# Nanobody side chains at a mixed nonpolar and acidic site on HflD

The site on this bacterial HflD homolog posed two chemical demands. Its helices presented leucine, isoleucine and valine side chains that a partner could bury, while an adjoining acidic loop and nearby polar groups needed either water or suitable partners. A nanobody had to cover the first kind of surface without stranding the second.

Target sequence: MNEQLHNRTMAFAGILQAIAQVQYLARHGESDTDELAASLHTILVTDPETPADVYQDKAGLHKGYQLVLNQLGDSSQKDVEITRYLVGILALERKLARSNSGLSMLAERINQVNRQLHHFAITDEQVIANLASIYSDIISNLGPKIQISGNPLCLQRPIVQQKIRALLLAAMRSAVLWRQLGGKRRHLVFARKAILDTAKKSLTL

Starting nanobody: QVQLQESGGGLVQAGGSLRLSCAASGNSGAINDVGWYRQAPGKEREFVAAIKLWFVKQYADSVKGRFTISRDNAKNTVYLQMNSLKPEDTAVYYCASGGREYWGQGTQVTVSS

Predicted complex (target, then binder):
Amino acid sequence: MNEQLHNRTMAFAGILQAIAQVQYLARHGESDTDELAASLHTILVTDPETPADVYQDKAGLHKGYQLVLNQLGDSSQKDVEITRYLVGILALERKLARSNSGLSMLAERINQVNRQLHHFAITDEQVIANLASIYSDIISNLGPKIQISGNPLCLQRPIVQQKIRALLLAAMRSAVLWRQLGGKRRHLVFARKAILDTAKKSLTL
Amino acid sequence: QVQLQESGGGLVQAGGSLRLSCAASGNSGAINDVGWYRQAPGKEREFVAAIKLWFVKQYADSVKGRFTISRDNAKNTVYLQMNSLKPEDTAVYYCASGGREYWGQGTQVTVSS
């Protein structure tokens, strides 16, 4: 029970970690290469031995855990945009879970990306473009599209659009894990204290 | 084209264990979404367990806690570990790709009381 709650909270932080980067890219047109790589890498972990194996760099979840505290805590200044993106990701994940063809196409495309990594880094533009196309071709067609708000000058740049889509795919990856670990929307309303306590412990480590 | 071949079936006493294997050949990506199904005499084929992308595992209620699905990418093989077997588990067990377009020939599992 405590171990599953720990891992479930970690997956939830993984969703928010990717979403935080989406928001920053949309507003500022920039990304931290290490944070981007950490989130994008989770997409490629298809056969983890434990839930923690999905997140190879625990420092890459720091902003995600901070958002758990901000969004679920008693703060009067919750970020409504982060919540909107989160709700969108969770809705698309439900659609993906019911789509056998979607999961099969994802598997094939992710295998292609894994082969691509024999010659390129995960943050190389051609890899990011491939991840972005996977999101566009498979995920964004499953349901209502997630509207990304931000600076139009940033959002018009193709590389910013591609990084955002790749990160939305990473958010989807963590959302799948969260549901596998028993995550439910009602926990975010009626069981917040346990999640908050777990996130606080994870930030001190 | 994908070819799937089951193995590991046999006769076992109630309470015993068996491990079924599903070896995939051809398109290696097929093992990212593999399901196990079973068919008892006179009954329709029913879902048992599946392993999907991102290690998503699903189990029929009748086998939860007793059966475990896993994958070995190096051997291109999916396994079904069946513990605490009951006579009701007697069936031909088939593996199939996620789209259920490709099926193995099946392996007989017989659980005696």
């Amino acid at each position: 029970m405590n171990e599953q709650l720990h891992n479930r909270t970690m997956a939830f932080a993984g969703i928010l970690q990717a979403i935080a980067q989406v928001q920053y890219l949309a507003r500022h047109g920039e990304s931290d290469t290490d944070e981007l790589a950490a989130s994008l890498h989770t997409i490629l972990v298809t056969d983890p031995e434990t839930p923690a194996d999905v997140y190879q760099d625990k420092a890459g979840l720091h902003k995600g855990y901070q958002l758990v505290l901000n969004q679920l805590g008693d703060s009067s200044q919750k970020d409504v945009e982060i919540t909107r993106y989160l709700v969108g990701i969770l809705a698309l994940e439900r659609k993906l879970a019911r789509s056998n063809s979607g999961l099969s196409m994802l598997a094939e495309r992710i295998n292609q990306v894994n082969r691509q990594l024999h010659h390129f880094a995960i943050t190389d533009e051609q890899v990011i473009a491939n991840l972005a196309s996977i999101y566009s071709d498979i995920i964004s067609n499953l349901g209502p599209k997630i509207q990304i708000s931000g600076n139009p000058l940033c959002l018009q740049r193709p590389i910013v659009q591609q990084k955002i889509r790749a990160l939305l795919l990473a958010a989807m990856r963590s959302a799948v894990l969260w549901r596998q670990l028993g995550g439910k929307r009602r926990h975010l309303v009626f069981a917040r204290k346990a999640i908050l306590d777990t996130a606080k412990k994870s930030l001190t480590l | 084209q994908v070819q799937l071949q089951e193995s590991g079936g046999g006769l076992v006493q109630a309470g015993g264990s068996l491990r079924l294997s599903c070896a995939a050949s051809g398109n290696s990506g097929a093992i990212n979404d593999v399901g196990w199904y079973r068919q008892a005499p006179g009954k329709e084929r029913e879902f048992v367990a599946a392993i999907k992308l991102w290690f998503v595992k699903q189990y029929a209620d009748s086998v939860k806690g007793r059966f475990t699905i896993s994958r070995d990418n190096a051997k291109n093989t999916v396994y079904l570990q069946m513990n605490s077997l009951k006579p009701e588990d007697t069936a031909v067990y088939y593996c199939a790709s996620g789209g259920r377009e490709y099926w193995g020939q099946g392996t007989q599992v017989t659980v005696s009381s």

All structures were computed, and every effect on binding was a judgment of a predicted interface rather than a measurement. Numbering is sequential along each chain and follows no antibody scheme. Changes always refer to the nanobody, and each design was built on and compared with the incumbent, the best design up to that point.

## The tip of CDR2

The first design, L53R/W54V, was predicted to lower affinity. In the starting complex, L53 of CDR2 lay against target T46, L106, A107 and I110. Its neighbor W54 touched target I43, T46, L106, I110, R173 and V176 and hydrogen-bonded to the I43 backbone. The variant could not be placed reliably, plausibly because it brought a charge to nonpolar surface while removing a large ring.

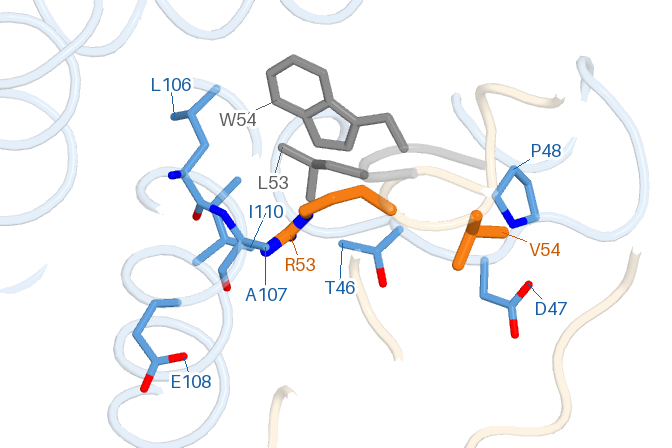
L53R/W54V laid onto the earlier pose near target T46, L106, A107 and I110, with old side chains gray, new ones orange and target residues blue. Each close-up shows one of several predicted models, with close polar atoms joined by dashes; the text follows the consensus of the predictions, so the two can differ.

In the N32Y/W54D variant, predicted recognition of the target was poorer than in the incumbent. N32 of CDR1 had only grazed target A107 and N111, whereas W54 had been extensively engaged. Again no dependable pose emerged. A small carboxylate would poorly replace the indole, although the tyrosine may also have contributed.

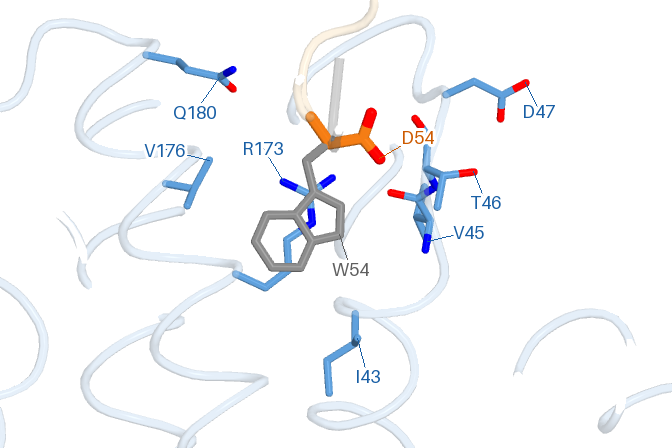
W54D near target I43, T46, R173 and V176.

## CDR1 and the acidic loop

In the modelled complex, N27L/G29Q bound about as favorably as the incumbent. Neither CDR1 position held a persistent contact afterward, and only G29 had previously brushed target N111. Both apparently lay too far out to matter here.

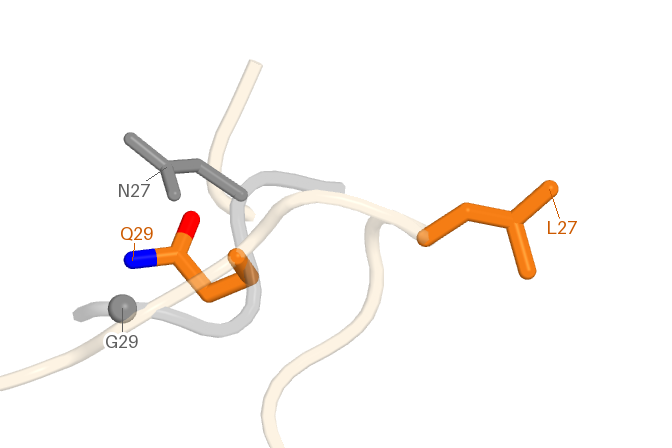
N27L/G29Q, with the old binder laid onto the new pose and no target residue close enough to draw.

The D33N/F55D variant showed essentially unchanged predicted binding. In CDR1, N33 kept the aspartate's hydrogen bond to target S104 and added packing there. In CDR2, D55 exchanged the phenylalanine's contact with target D47 for a close approach of like charges, but gained a backbone hydrogen bond to target Q180. These effects may have cancelled.

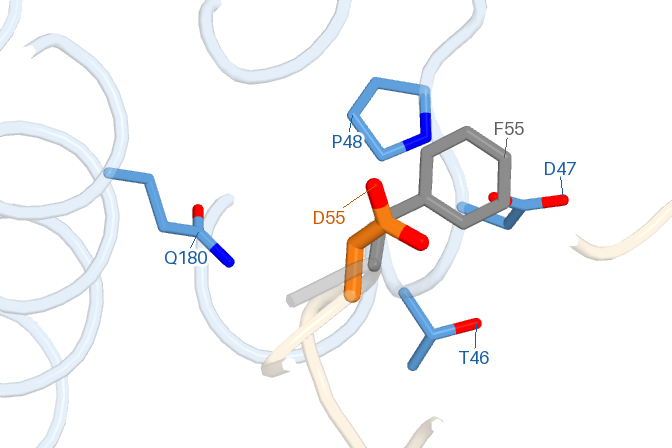
F55D beside target D47 and Q180.

Changing the same positions to D33Y/F55Q raised predicted affinity greatly. Where D33 had bonded to target S104, Y33 lay across target N100, L103 and S104 and hydrogen-bonded to N100. Q55 retained the packing against target D47 and bonded through its backbone to Q180. Broader coverage of the helix and a neutral polar neighbor for D47 were both plausible benefits, but could not be separated. This design became the incumbent.

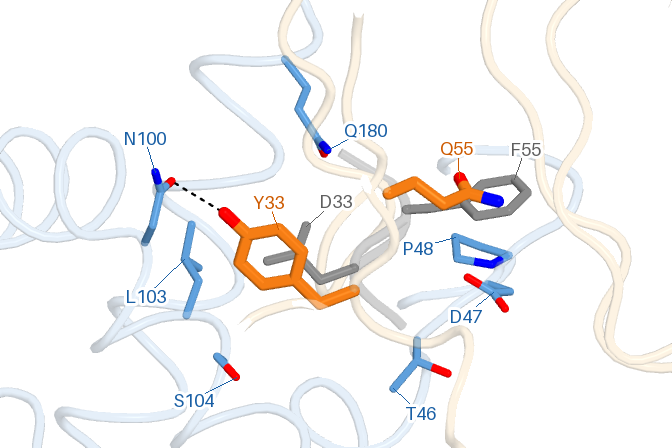
D33Y/F55Q with target D47, N100, L103, S104 and Q180.

With W54Q/Q55F, modelled recognition was far poorer than in the incumbent. The changes removed both the buried indole and the glutamine beside target D47, leaving no reliable pose. Because the starting design had accommodated F55, the missing tryptophan was the likelier cause.

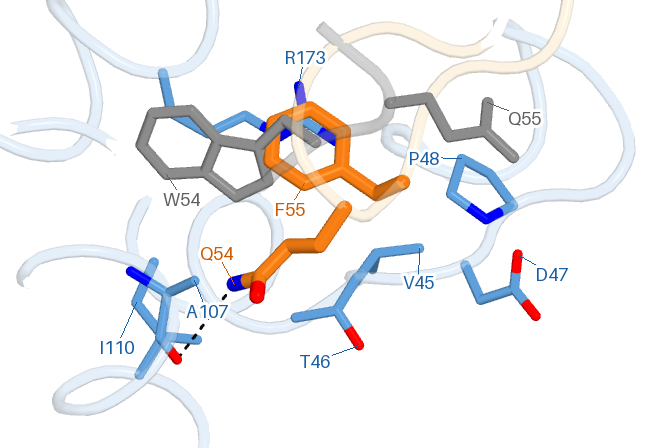
W54Q/Q55F near target T46, D47, I110 and R173.

## CDR3 and the flanks of the site

The S28A/G98R variant was computed to bind less favorably than the incumbent. Position 28 of CDR1 made no lasting contact in either form. In CDR3, G98 had skimmed target S104, whereas R98 packed against it and formed a salt bridge with target E108. Meanwhile, nanobody Y33 lost its contacts with target N100 and L103, which an exposed ion pair may have been too weak to offset.

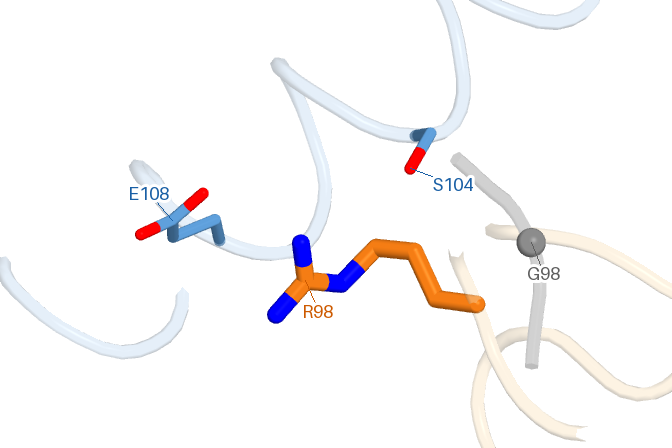
G98R beside target S104 and E108.

Q55D/V56L showed greatly reduced predicted binding. D55 kept the backbone bond to target Q180 but placed negative charge near D47. In CDR2, V56 had lightly touched target V176 and Q180, while L56 packed against A97, L103 and V176. Repulsion was a possible cause, but D55 had been tolerated alongside N33, so the leucine or the different background probably mattered too.

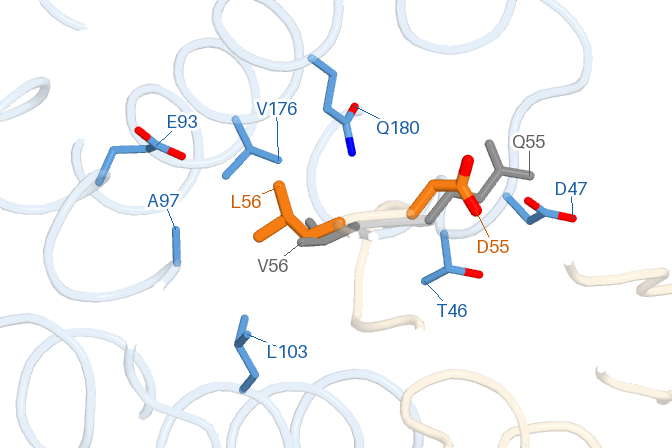
Q55D/V56L among target D47, A97, L103, V176 and Q180.

The pair K52Y/G99K lowered computed affinity. In CDR2, Y52 reproduced the lysine's hydrogen bond to target N100 and its packing on L103. In CDR3, K99 formed a salt bridge with target E108, where the glycine had merely grazed S104. Despite small gains elsewhere in CDR2, nanobody Y33 again lost target N100 and L103, suggesting that the new contacts came at the expense of existing ones.

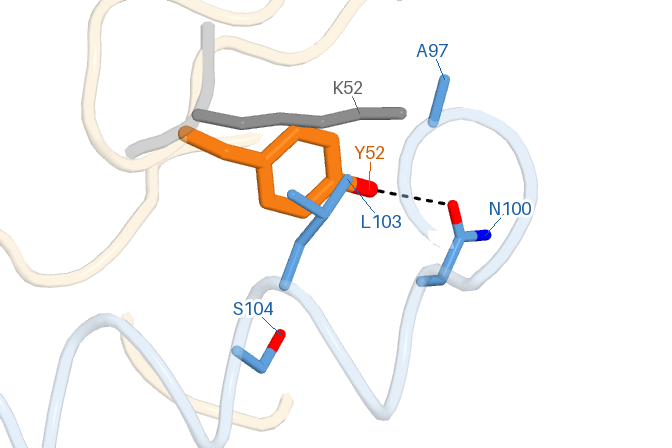
K52Y near target A97, N100, L103 and S104.

In the N32L/Q55D variant, predicted recognition fell far below the incumbent's. N32 had by then been packing on target A107 and hydrogen-bonding to N111, a bond that leucine could not make. The nanobody adopted a different pose, with L32 against target P51, L177 and L181, and D55 paired with target R179 instead of lying by D47. These contacts apparently did not replace what the original arrangement had supplied.

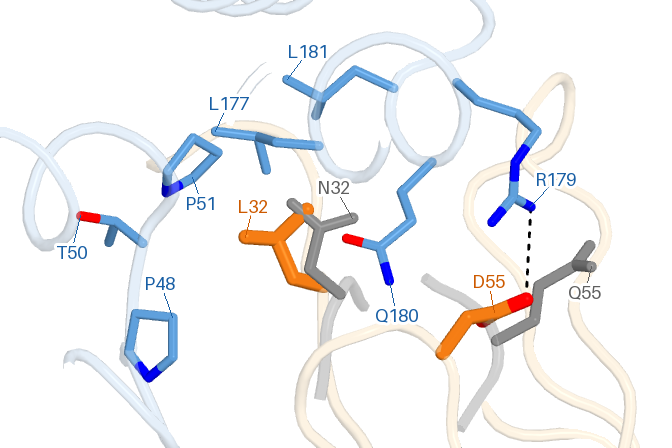
N32L/Q55D, with the old binder laid onto the new pose, near target P51, L177, R179 and L181.

In the computed complex, G29D/G98S bound about as well as the incumbent. Both glycines had made only glancing contacts. D29 now hydrogen-bonded to target N111 and formed a salt bridge with R115, and S98 bonded to target S104. However, nanobody Y33 stopped packing on target L103 and S104, so the exchange may have been roughly even.

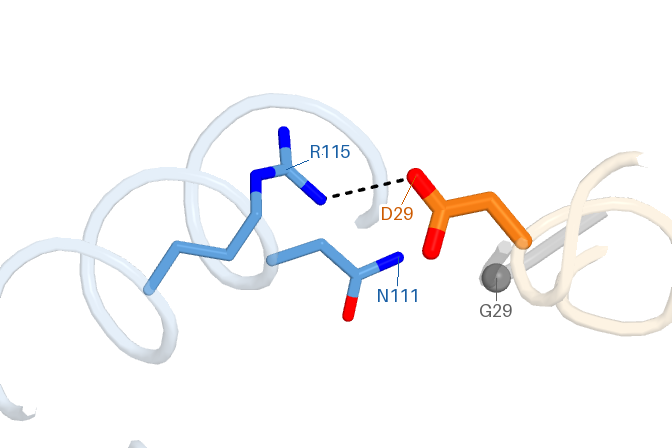
G29D beside target N111 and R115.

## CDR2 and the helical faces

The K52N/W54Y variant showed sharply reduced binding in the prediction and had no trustworthy pose. Asparagine shortened the side chain that had reached target N100 and L103, and tyrosine altered the ring that had bonded to the target I43 backbone. Aromatic character at position 54 was thus insufficient, at least in this pairing.

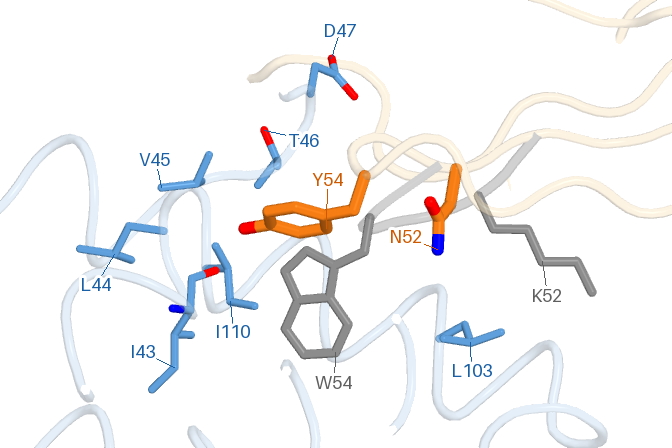
K52N/W54Y laid onto the earlier pose near target I43, T46, L103 and I110.

S28Y/L53P was expected to lower affinity. Y28 just reached target N111, where the serine had made no stable contact. P53 kept target L106 and A107 and added L103, but lost the leucine's contacts with T46 and I110. Proline's shorter reach and constrained backbone probably suited this nonpolar surface less well.

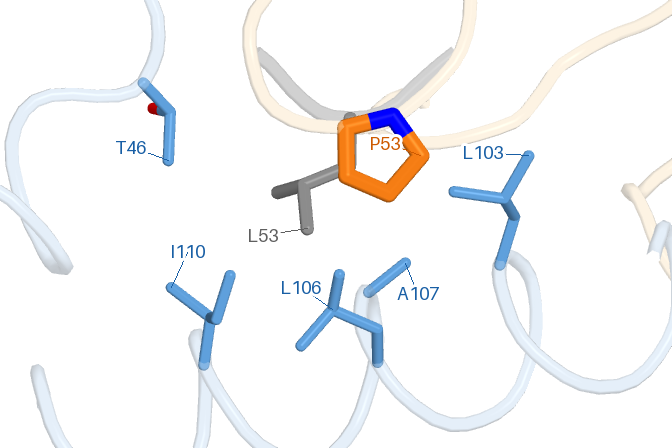
L53P among target T46, L103, L106, A107 and I110.

With Y33F/V56S, modelled recognition was much poorer than in the incumbent. F33 still covered target N100, L103 and S104 but lacked the hydroxyl that had bonded to N100. S56 only skimmed target R179 and Q180, much as valine had skimmed V176 and Q180. The lost hydrogen bond was the clearest difference, though a smaller, polar residue at 56 may also have been costly.

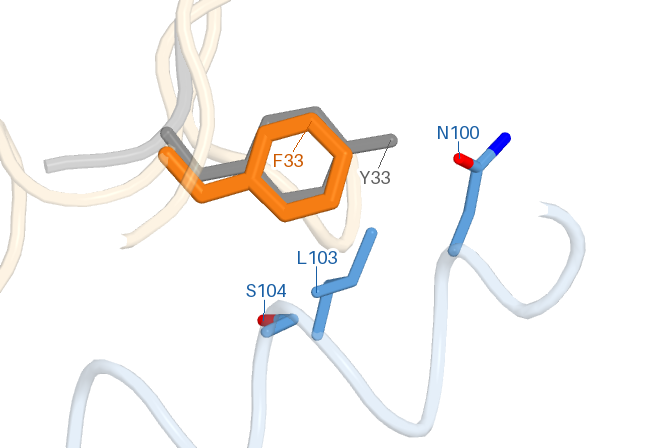
Y33F against target N100, L103 and S104.

The Y33F/Q55R variant was likewise computed to bind far less favorably. R55 replaced glutamine's packing with a salt bridge to target D47 and a hydrogen bond to the P48 backbone. F33, however, retained only target S104, and nanobody N32 lost its bond to target N111. Complementing the loop's charge apparently could not offset a loosened CDR1.

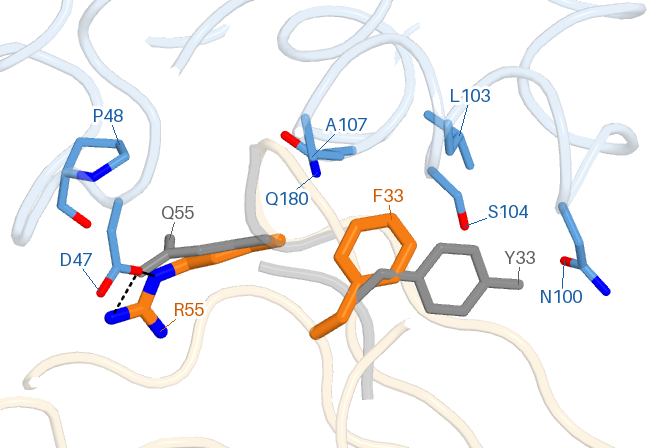
Y33F/Q55R with target D47, P48, N100, L103 and S104.

The Y33D/V56I variant showed greatly improved predicted binding and became the incumbent. D33 gave up the tyrosine's contacts and made no persistent ones of its own. The pose shifted, and I56, unlike the loosely engaged valine, packed against target P48, T50, P51, L177 and Q180, with a backbone hydrogen bond to Q180. Nanobody S28 gained a bond to target E108, I51 met target D47, and W54 formed a backbone bond with target T46. Losses included the nanobody's N32 bond to target N111 and its L53 contact with target I110. The isoleucine's new seat plausibly drove the gain, although releasing Y33 may have permitted the shift.

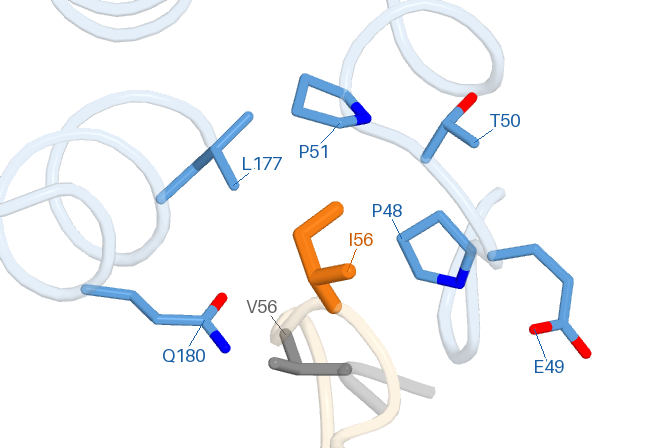
Y33D/V56I at position 56, with the old binder laid onto the new pose, near target P48, T50, P51, L177 and Q180.

## Requirements of the site

That last design was the best overall, with a confidently modelled interface and far better predicted binding than the start. Because position 33 had returned to aspartate, it differed from the start only by F55Q/V56I.

Final nanobody: QVQLQESGGGLVQAGGSLRLSCAASGNSGAINDVGWYRQAPGKEREFVAAIKLWQIKQYADSVKGRFTISRDNAKNTVYLQMNSLKPEDTAVYYCASGGREYWGQGTQVTVSS

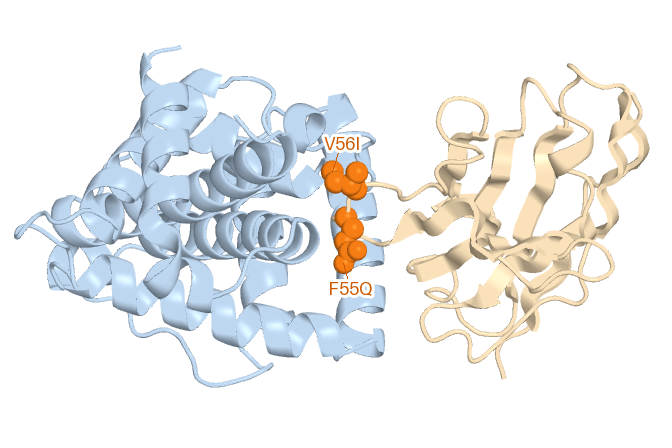
The final complex, with the target pale blue, the nanobody pale orange and side chains differing from the start shown as orange spheres.

The predictions favored an interface carried by CDR2. Its center was W54, which finally touched target I43, T46, L106, I110, L169, M172, R173 and V176; every design that replaced it, always alongside another change, lacked a reliable pose. Around it, the site favored leucine at 53 against target L106 and A107, neutral glutamine at 55, and isoleucine at 56 between the target's proline-bearing loop and L177. Polar partners met the loop's acids, with nanobody K57 and Y59 engaging target E49 and framework R71 pairing with target D47.

Position 33 depended on the pose: tyrosine appeared preferable to phenylalanine while it faced target N100, but was dispensable after the shift. The predictions argued against replacing W54 or putting arginine or proline at 53. Charge at 55 never accompanied an improvement, and neither did peripheral salt bridges that came with the loss of established packing.